# Mutations in a minibinder designed against AbiQ

The target is AbiQ, an endoribonuclease from Bacilli. The site is largely helical and lies mostly toward the C-terminal end of the sequence shown, where nonpolar side chains sit among charged ones. The binder has 73 residues and meets the site with two helices and adjoining loops.

Target sequence: MSSFFYKEILRMTLRFFTVTDEYIAYLRKFESKVHYQYENNASTYVGVVLKKNDFNYFIPLSSYKKGNPEKDKAMKKRSRIVTRLFEIGNINNPLGYLLHHNMIPVPDSELIPLPLDLKKPKHKMMQKQLIYMKSISEKIENKSEVVYRKAAHEKDGYYLKFSCDFKLLEAKATLYSKKSTFQ

Starting binder sequence: MKKGKKITPKDVKNVIEAAKDLKKDKPNESKELLKELKDIIKRQKGKSQRKLIKKLEKIGESDIVEAVKKALQ

This is the structural model for those sequences.
Amino acid sequence: MSSFFYKEILRMTLRFFTVTDEYIAYLRKFESKVHYQYENNASTYVGVVLKKNDFNYFIPLSSYKKGNPEKDKAMKKRSRIVTRLFEIGNINNPLGYLLHHNMIPVPDSELIPLPLDLKKPKHKMMQKQLIYMKSISEKIENKSEVVYRKAAHEKDGYYLKFSCDFKLLEAKATLYSKKSTFQ
Amino acid sequence: MKKGKKITPKDVKNVIEAAKDLKKDKPNESKELLKELKDIIKRQKGKSQRKLIKKLEKIGESDIVEAVKKALQ
């Protein structure tokens, strides 16, 4: 199977999701770097961005905010763990940020697909984000792999400091998936 | 998603490795992972428990086997 065919498949799988409040709360009990979810305001996730054995990883999407240049400046400094999103053909129009260091393994049962309704202005923006992400899907996957390897295997001080404890989250995901075994 | 999915020897090994990795810096989290694992194994049917133990013995996880057997008493 050619390298082009694999890249096309990966690009076709990137989609938006939200994650159930129950699963997020379960993960957050032991890993505060998993994004907190307010009632009726779930974080948007993008995936699948990395597959590790039986685990599919999803990256939280952080919004660009026009009145907050300090946020964009901080995200630029964290290029090893953040991917900045732009409108295609316009590098002066940032659209948001993928936070690889906060990516989480999510079982299929806890994913809620987020289909885009282009009548909604937020979803029009998200469509631009998705187009950009698909154009760089290999870079997104490669950075996700680097972040995982540096934090989980190499215990690199920078990546370890900022990243979720991926091995802990994988153990929690496994146990979460098995909760109904006793029924 | 399929209900009642059984915990496998690979699952047990992965959770225990995570708990060992946590022990130095996050000992409470390590302890809670092992407790959660024990509760899940204890809730499985006896046939499934015995099958799990046999598979763990086959791959040479003797300390894990003893911990699981003790937890199931």
């Amino acid at each position: 199977m050619s390298s082009f065919f694999y890249k096309e498949i990966l690009r076709m799988t990137l989609r938006f999701f939200t994650v159930t409040d129950e699963y997020i709360a379960y993960l957050r009990k032991f890993e505060s770097k998993v994004h907190y979810q307010y009632e009726n305001n779930a974080s948007t996730y993008v995936g699948v961005v990395l597959k590790k054995n039986d685990f599919n990883y999803f990256i939280p999407l952080s919004s660009y905010k026009k009145g907050n240049p300090e946020k964009d400046k901080a995200m630029k400094k964290r290029s090893r763990i953040v991917t900045r999103l732009f409108e295609i053909g316009n590098i002066n129009n940032p659209l948001g940020y993928l936070l690889h260091h906060n990516m989480i393994p999510v079982p299929d049962s806890e994913l809620i697909p987020l289909p885009l309704d282009l009548k909604k202005p937020k979803h029009k923006m998200m469509q631009k984000q998705l187009i950009y992400m698909k154009s760089i899907s290999e870079k997104i996957e490669n950075k996700s792999e680097v972040v995982y390897r540096k934090a989980a295997h190499e215990k690199d001080g920078y990546y370890l400091k900022f990243s979720c404890d991926f091995k802990l989250l994988e153990a929690k995901a496994t146990l979460y998936s098995k909760k109904s075994t006793f029924q | 998603m399929k209900k009642g999915k059984k915990i496998t020897p690979k699952d047990v090994k992965n959770v225990i490795e995570a708990a060992k990795d946590l022990k130095k810096d996050k000992p409470n989290e390590s302890k809670e992972l092992l407790k959660e694992l024990k509760d899940i194994i204890k809730r499985q049917k006896g046939k499934s428990q015995r099958k799990l133990i046999k598979k763990l013995e086959k791959i040479g996880e003797s300390d894990i086997v003893e911990a699981v057997k003790k937890a199931l008493q």

All structures and effects described here come from computation, and none has been measured by experiment. Each step mutates the running best, initially the starting design, and is compared with it.

## Val15 to Tyr

Mutating binder Val15 to Tyr probably brings a large loss in predicted affinity. Valine, in the first helix, rests against target Ala171 and Leu175. With tyrosine, the complex cannot be modelled reliably, perhaps because the ring needs more room than this spot offers. Val15 stays.

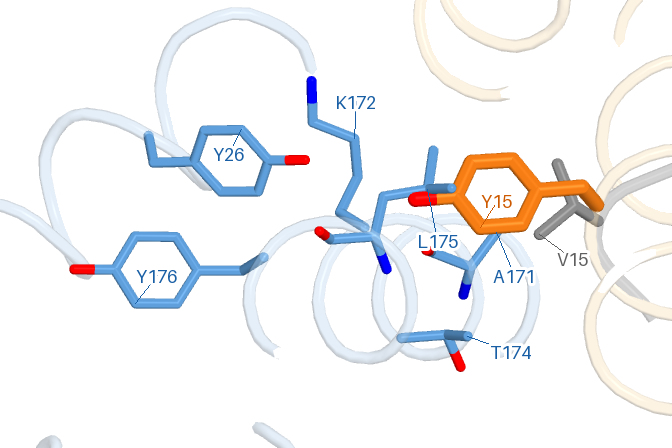
Val15 to Tyr, laid onto the earlier pose near target Ala171 and Leu175, with the old side chain gray, the new one orange and target residues blue. Throughout, dashed lines are the polar contacts of just the one model drawn; the discussion ignores those that don't recur across predictions.

## Lys26 to Asn

Predicted affinity following binder Lys26 to Asn turns out much lower. From the loop between the helices, lysine forms a salt bridge with target Asp165. Asparagine is shorter and neutral, and the variant has no dependable placement on the target. Loss of the charge pair is a plausible cause, and Lys26 is retained.

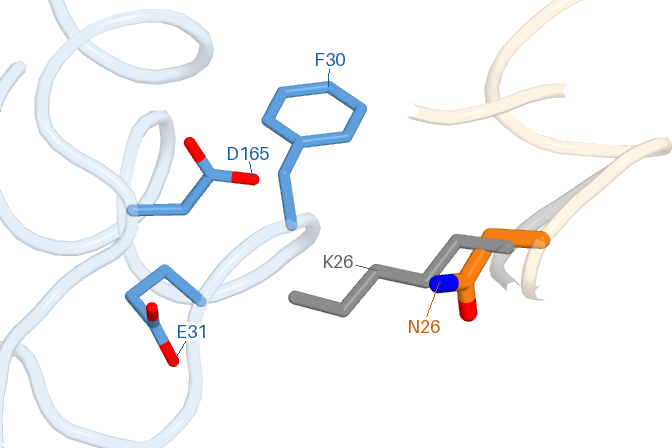
Lys26 to Asn, with target Phe30, Glu31 and Asp165.

## Val15 to Trp

With binder Val15 changed to Trp, predicted binding goes down sharply. The valine's fit against target Ala171 and Leu175 again gives way to an uncertain binding mode. Tryptophan is amply hydrophobic, so size or shape is the likelier problem. The starting design remains the running best.

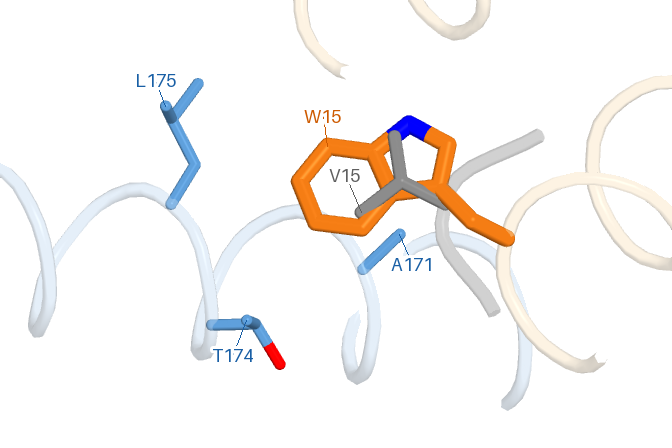
Val15 to Trp, with target Ala171, Thr174 and Leu175.

## Glu32 to Lys

Binder Glu32 to Lys produces essentially unaltered binding in the model. The glutamate, in the second helix, lies against target Phe30, whereas lysine finds no lasting partner. Binder Glu29 also leaves Phe30, and binder Glu36 loses its hydrogen bond to target Tyr26, while binder Lys10 settles against target Asp54. The contacts with these aromatic residues appear dispensable. The mutation is not kept.

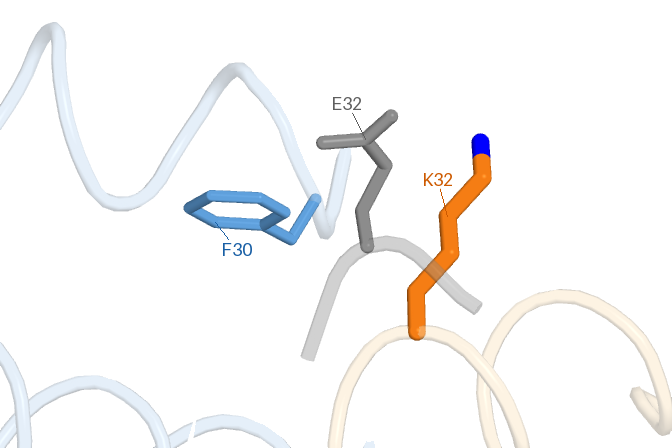
Glu32 to Lys, with target Phe30.

## Asn14 to Val

Once Asn14 becomes Val, the binder is expected to grip the target far more tightly than the running best does. Asparagine at this first-helix position has no consistent contact, but valine packs against target Phe55 and Glu170. A compact nonpolar group probably suits the phenyl ring and the aliphatic part of the glutamate.

Binder Ala18 also meets target Lys167, although binder Asp21 now lies near the like charge of target Asp165. The second helix gives up its contacts with target Phe30 and its hydrogen bond to Tyr26. Val14 is carried forward.

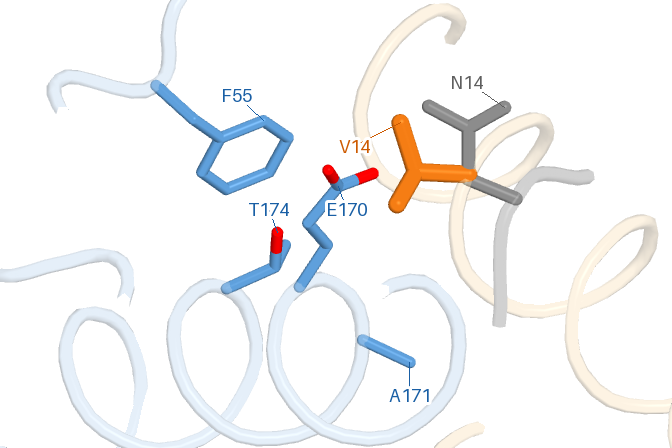
Asn14 to Val, with target Phe55, Glu170, Ala171 and Thr174.

## Lys2 to Met, Val15 to Ser, Lys26 to Glu and Glu36 to Arg

Together, binder Lys2 to Met, Val15 to Ser, Lys26 to Glu and Glu36 to Arg probably mean a large loss in predicted affinity. No trustworthy arrangement of the complex emerges. Lys2 only grazes the target's C-terminus, but Val15 provides nonpolar packing, Lys26 pairs with target Asp165, and Glu36 pairs with target Lys172 and Lys179 while lying on Leu175. Both charge reversals could turn attraction into repulsion, though this step cannot apportion the loss. All are discarded.

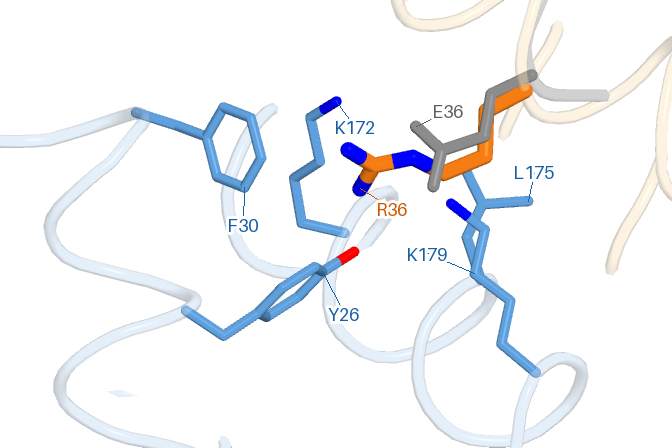
Glu36 to Arg, laid onto the earlier pose near target Lys172, Leu175 and Lys179.

## Val15 to Ser

Modelled affinity following binder Val15 to Ser alone turns out much lower. Serine only brushes target Ala171 and Leu175, where valine packs. The second helix regains its contacts with target Phe30 and Tyr26, but binder Val14, Ala18 and Asp21 lose theirs with target Phe55, Lys167 and Lys155, respectively. Taken with the aromatic variants, this suggests that position 15 needs a nonpolar side chain of modest size. Valine stays.

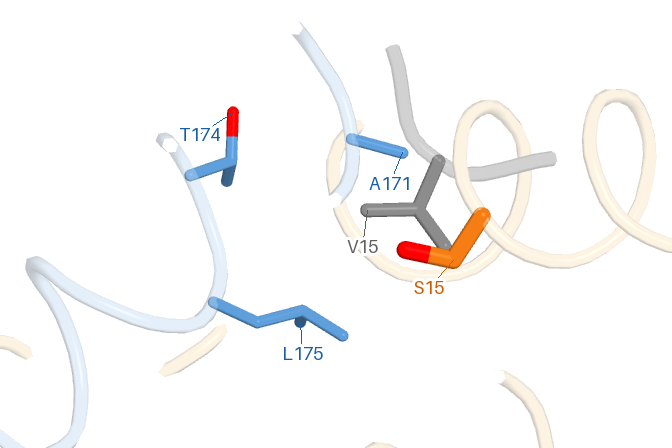
Val15 to Ser, with target Ala171, Thr174 and Leu175.

## Lys6 to Met

With binder Lys6 changed to Met, predicted binding stays about where it is. This residue of the N-terminal loop hydrogen-bonds to target Lys178 through its backbone, and methionine preserves the bond, which may explain the tolerance. Binder Lys5 gains contact with Lys178, while binder Ala18 loses target Lys167. The running best is unchanged.

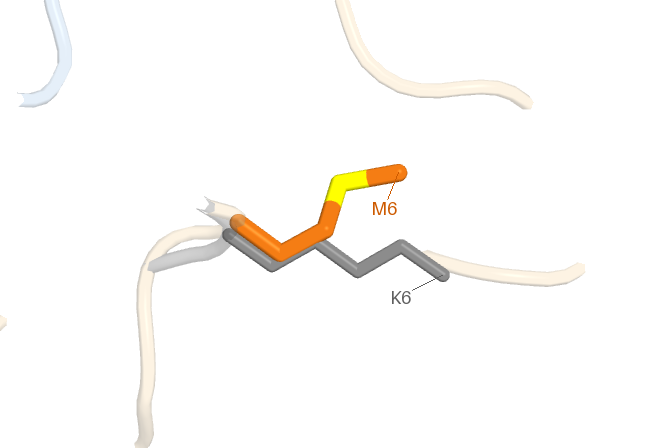
Lys6 to Met, with no target residue close enough to be drawn.

## Lys10 to Arg

Binder Lys10 to Arg produces no real change in computed binding. Lysine, in the first helix, forms a salt bridge with target Asp54, whereas arginine merely skims Asn53 and Asp54. Either the bridge contributes little or a nearby positive charge is sufficient. Lys10 is retained.

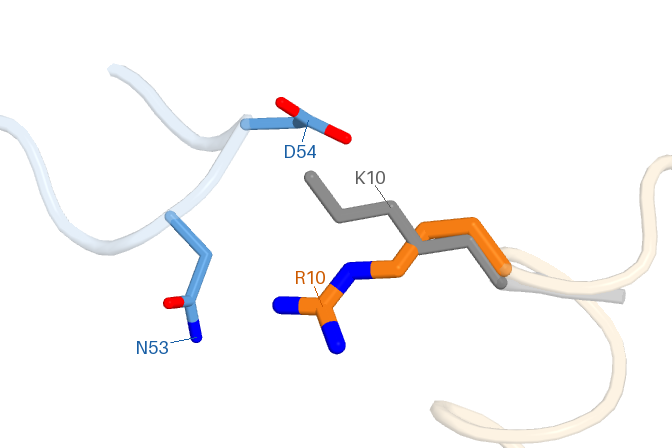
Lys10 to Arg, with target Asn53 and Asp54.

## Asp21 to Trp

Once Asp21 becomes Trp, the binder is predicted to hold the target more tightly than the running best does. The aspartate, in the first helix, pairs with target Lys155 but sits close to the negative Asp165. Tryptophan instead spreads across target Ala151, Ala152, His153, Lys155 and Lys167. Broad packing and relief of repulsion probably outweigh both the lost salt bridge and the loss of binder Val15's contact with target Ala171. Trp21 joins the running best.

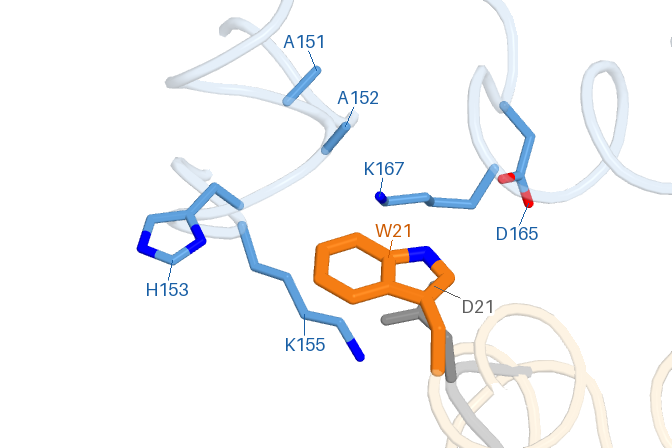
Asp21 to Trp, with target Ala151, Ala152, His153, Lys155, Asp165 and Lys167.

## Lys26 to Glu

Binder Lys26 to Glu, now on its own, probably causes a large loss in modelled affinity. The salt bridge with target Asp165 is replaced by neighbouring negative charges, which should repel. Binder Lys6 also loses its backbone bond to target Lys178, and a new contact between binder Arg43 and target Phe182 evidently does not compensate. Lys26 stays.

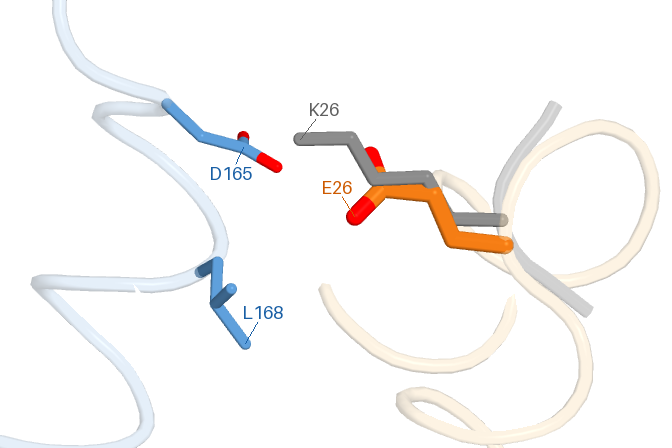
Lys26 to Glu, with target Asp165 and Leu168.

## Lys2 to Arg

Predicted affinity following binder Lys2 to Arg turns out essentially unchanged. In the N-terminal loop, lysine makes only glancing contact with target Ser180, Thr181 and Phe182, and arginine does so with Thr181. Exchanging one positive side chain for another at so peripheral a position seems to matter little. The mutation is not adopted at this step.

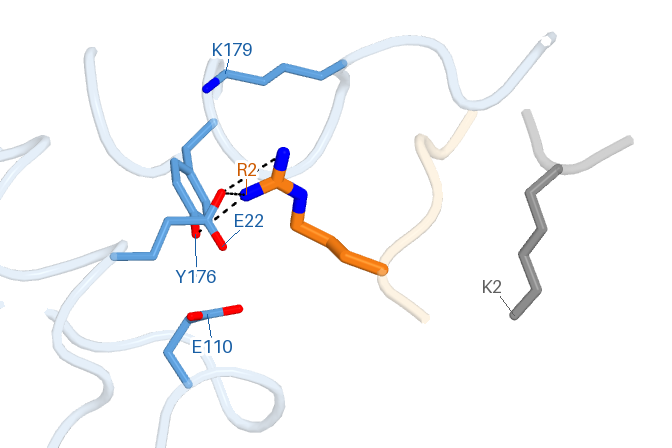
Lys2 to Arg, with the old binder laid onto the new pose, near target Glu22, Glu110, Tyr176 and Lys179.

## Lys2 to Arg, Lys5 to Ser, Leu33 to Ile and Lys38 to Ala

With binder Lys2 to Arg, Lys5 to Ser, Leu33 to Ile and Lys38 to Ala combined, predicted binding goes up. Ser5 hydrogen-bonds to target Lys178, which the lysine only grazes. In the second helix, Leu33 lies on target Leu168, Ala171 and Lys172, whereas Ile33 lies on Lys172 and Leu175. Binder Ile40 also gains target Lys179. Arg2 remains marginal, and position 38 has no stable contact before or after.

The new hydrogen bond and the repacking are plausible contributors, but neither is tested separately. The whole set is carried forward.

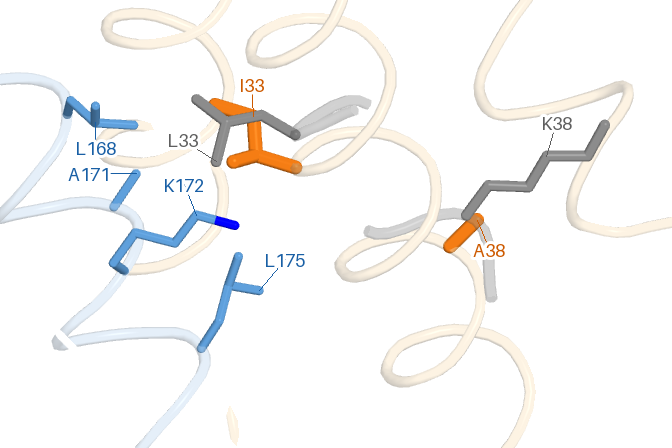
Leu33 to Ile and Lys38 to Ala, with target Leu168, Ala171, Lys172 and Leu175.

## Lys3 to Ala, Ile33 to Ala, Glu36 to Trp and Leu37 to Ala

The combination of binder Lys3 to Ala, Ile33 to Ala, Glu36 to Trp and Leu37 to Ala produces much weaker predicted binding. Ala3 loses the lysine's salt bridge with target Glu110 and its packing on Tyr176. Ala33 no longer reaches target Lys172 or Leu175, and Ala37 gives up a light touch on Leu175. Trp36 still lies on Leu175 but cannot replace the salt bridges to Lys172 and Lys179.

The binder shifts, and its Ile40 leaves target Leu175 and Lys179. With packing and charge pairs removed together, no single cause can be assigned. None of these mutations is kept.

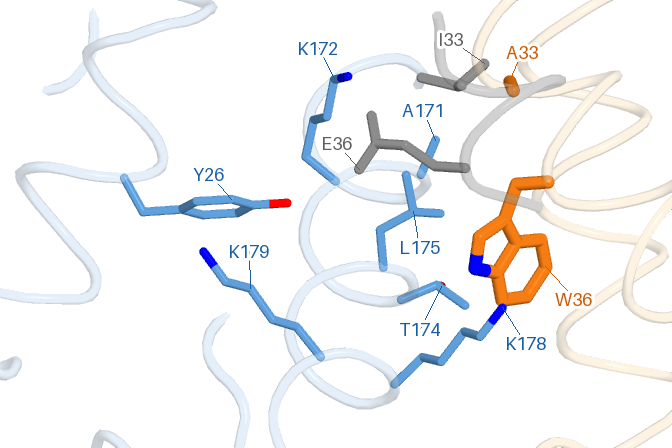
Glu36 to Trp and Ile33 to Ala, near target Lys172, Leu175 and Lys179.

## Lys6 to Ile, Ile33 to Leu, Leu37 to Tyr and Ile40 to Val

Once Lys6 to Ile, Ile33 to Leu, Leu37 to Tyr and Ile40 to Val are made, the binder is expected to grip far more loosely than the running best does. Ile6 lacks the backbone bond to target Lys178, which methionine preserves, so branching near the backbone may be unfavourable. Leu33 trades target Leu175 for Ala171, Tyr37 is as marginal as the leucine, and the shorter Val40 loses target Lys179.

Binder Ser5 also loses its bond to Lys178, and binder Glu32 loses a salt bridge it has by now formed with target Lys172. The loss may be cumulative, and the set is discarded.

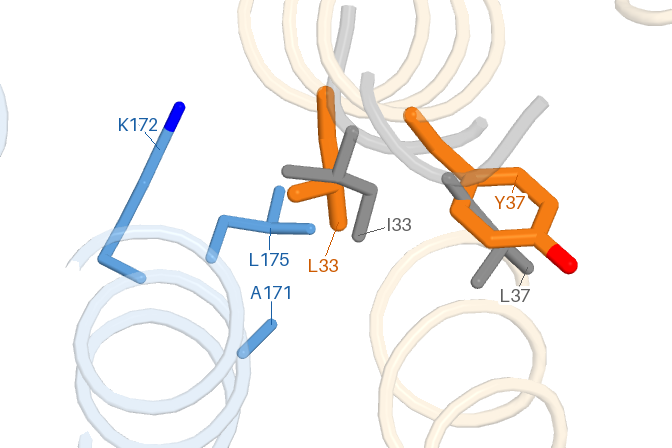
Ile33 to Leu and Leu37 to Tyr, with target Ala171, Lys172 and Leu175.

## Lys26 to Tyr

Binder Lys26 to Tyr probably brings a large loss in predicted affinity. The salt bridge with target Asp165 disappears, and the ring makes no persistent contact in its place. Since polar, acidic and aromatic replacements all fare poorly, the positive charge is probably what matters. Lys26 is retained.

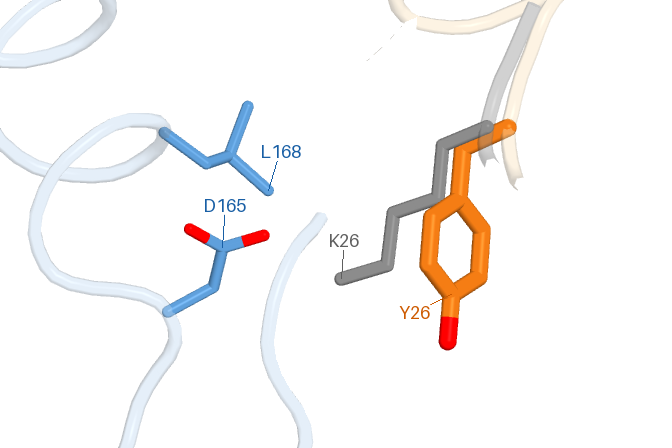
Lys26 to Tyr, with target Asp165 and Leu168.

## The final design and the preferences of the site

The best design overall carries Lys2 to Arg, Lys5 to Ser, Asn14 to Val, Asp21 to Trp, Leu33 to Ile and Lys38 to Ala. Its interface is modelled with confidence, and it is predicted to bind far better than the starting design.

Final binder sequence: MRKGSKITPKDVKVVIEAAKWLKKDKPNESKEILKELADIIKRQKGKSQRKLIKKLEKIGESDIVEAVKKALQ

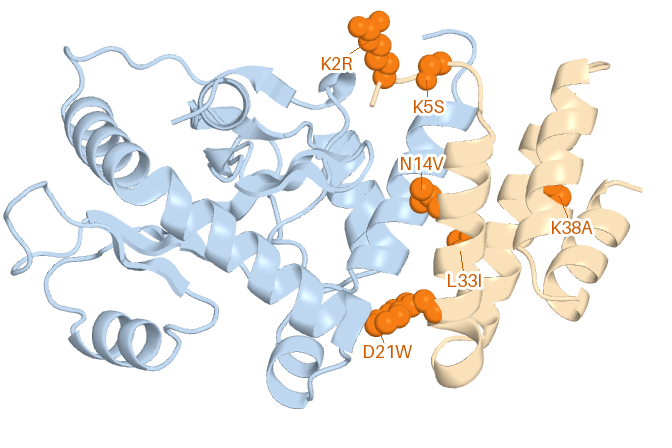
The whole final complex, with the target pale blue, the binder pale orange and side chains that differ from the start as orange spheres.

The predictions favor nonpolar side chains matched to the space available. On the binder's first helix, these are valine at 14 against target Phe55 and Glu170, valine at 15 against Leu175, and tryptophan at 21 against Ala152, Lys155 and Lys167. In the final model, that tryptophan also hydrogen-bonds to target Asp165. Binder Leu22 covers target Leu168, while binder Ile33 and Ile40 add to the packing on Leu175.

Among the charged contacts, the best supported is binder Lys26 with target Asp165. The favored design also pairs binder Glu36 with target Lys172 and Lys179, and binder Lys3 with target Glu110, while binder Ser5, Asp11 and the backbone of residue 6 engage target Lys178. These are mutated only in combination or not at all, apart from position 6, which tolerates methionine. Positions 2, 10 and 32 also tolerate the single substitutions tried.

The predictions argue against large aromatics or serine at binder position 15, and against giving up the positive charge at 26. They also disfavor, with less certainty about individual residues, combined changes that strip away the second helix's packing and salt bridges or the N-terminal loop's hydrogen bonds to target Lys178.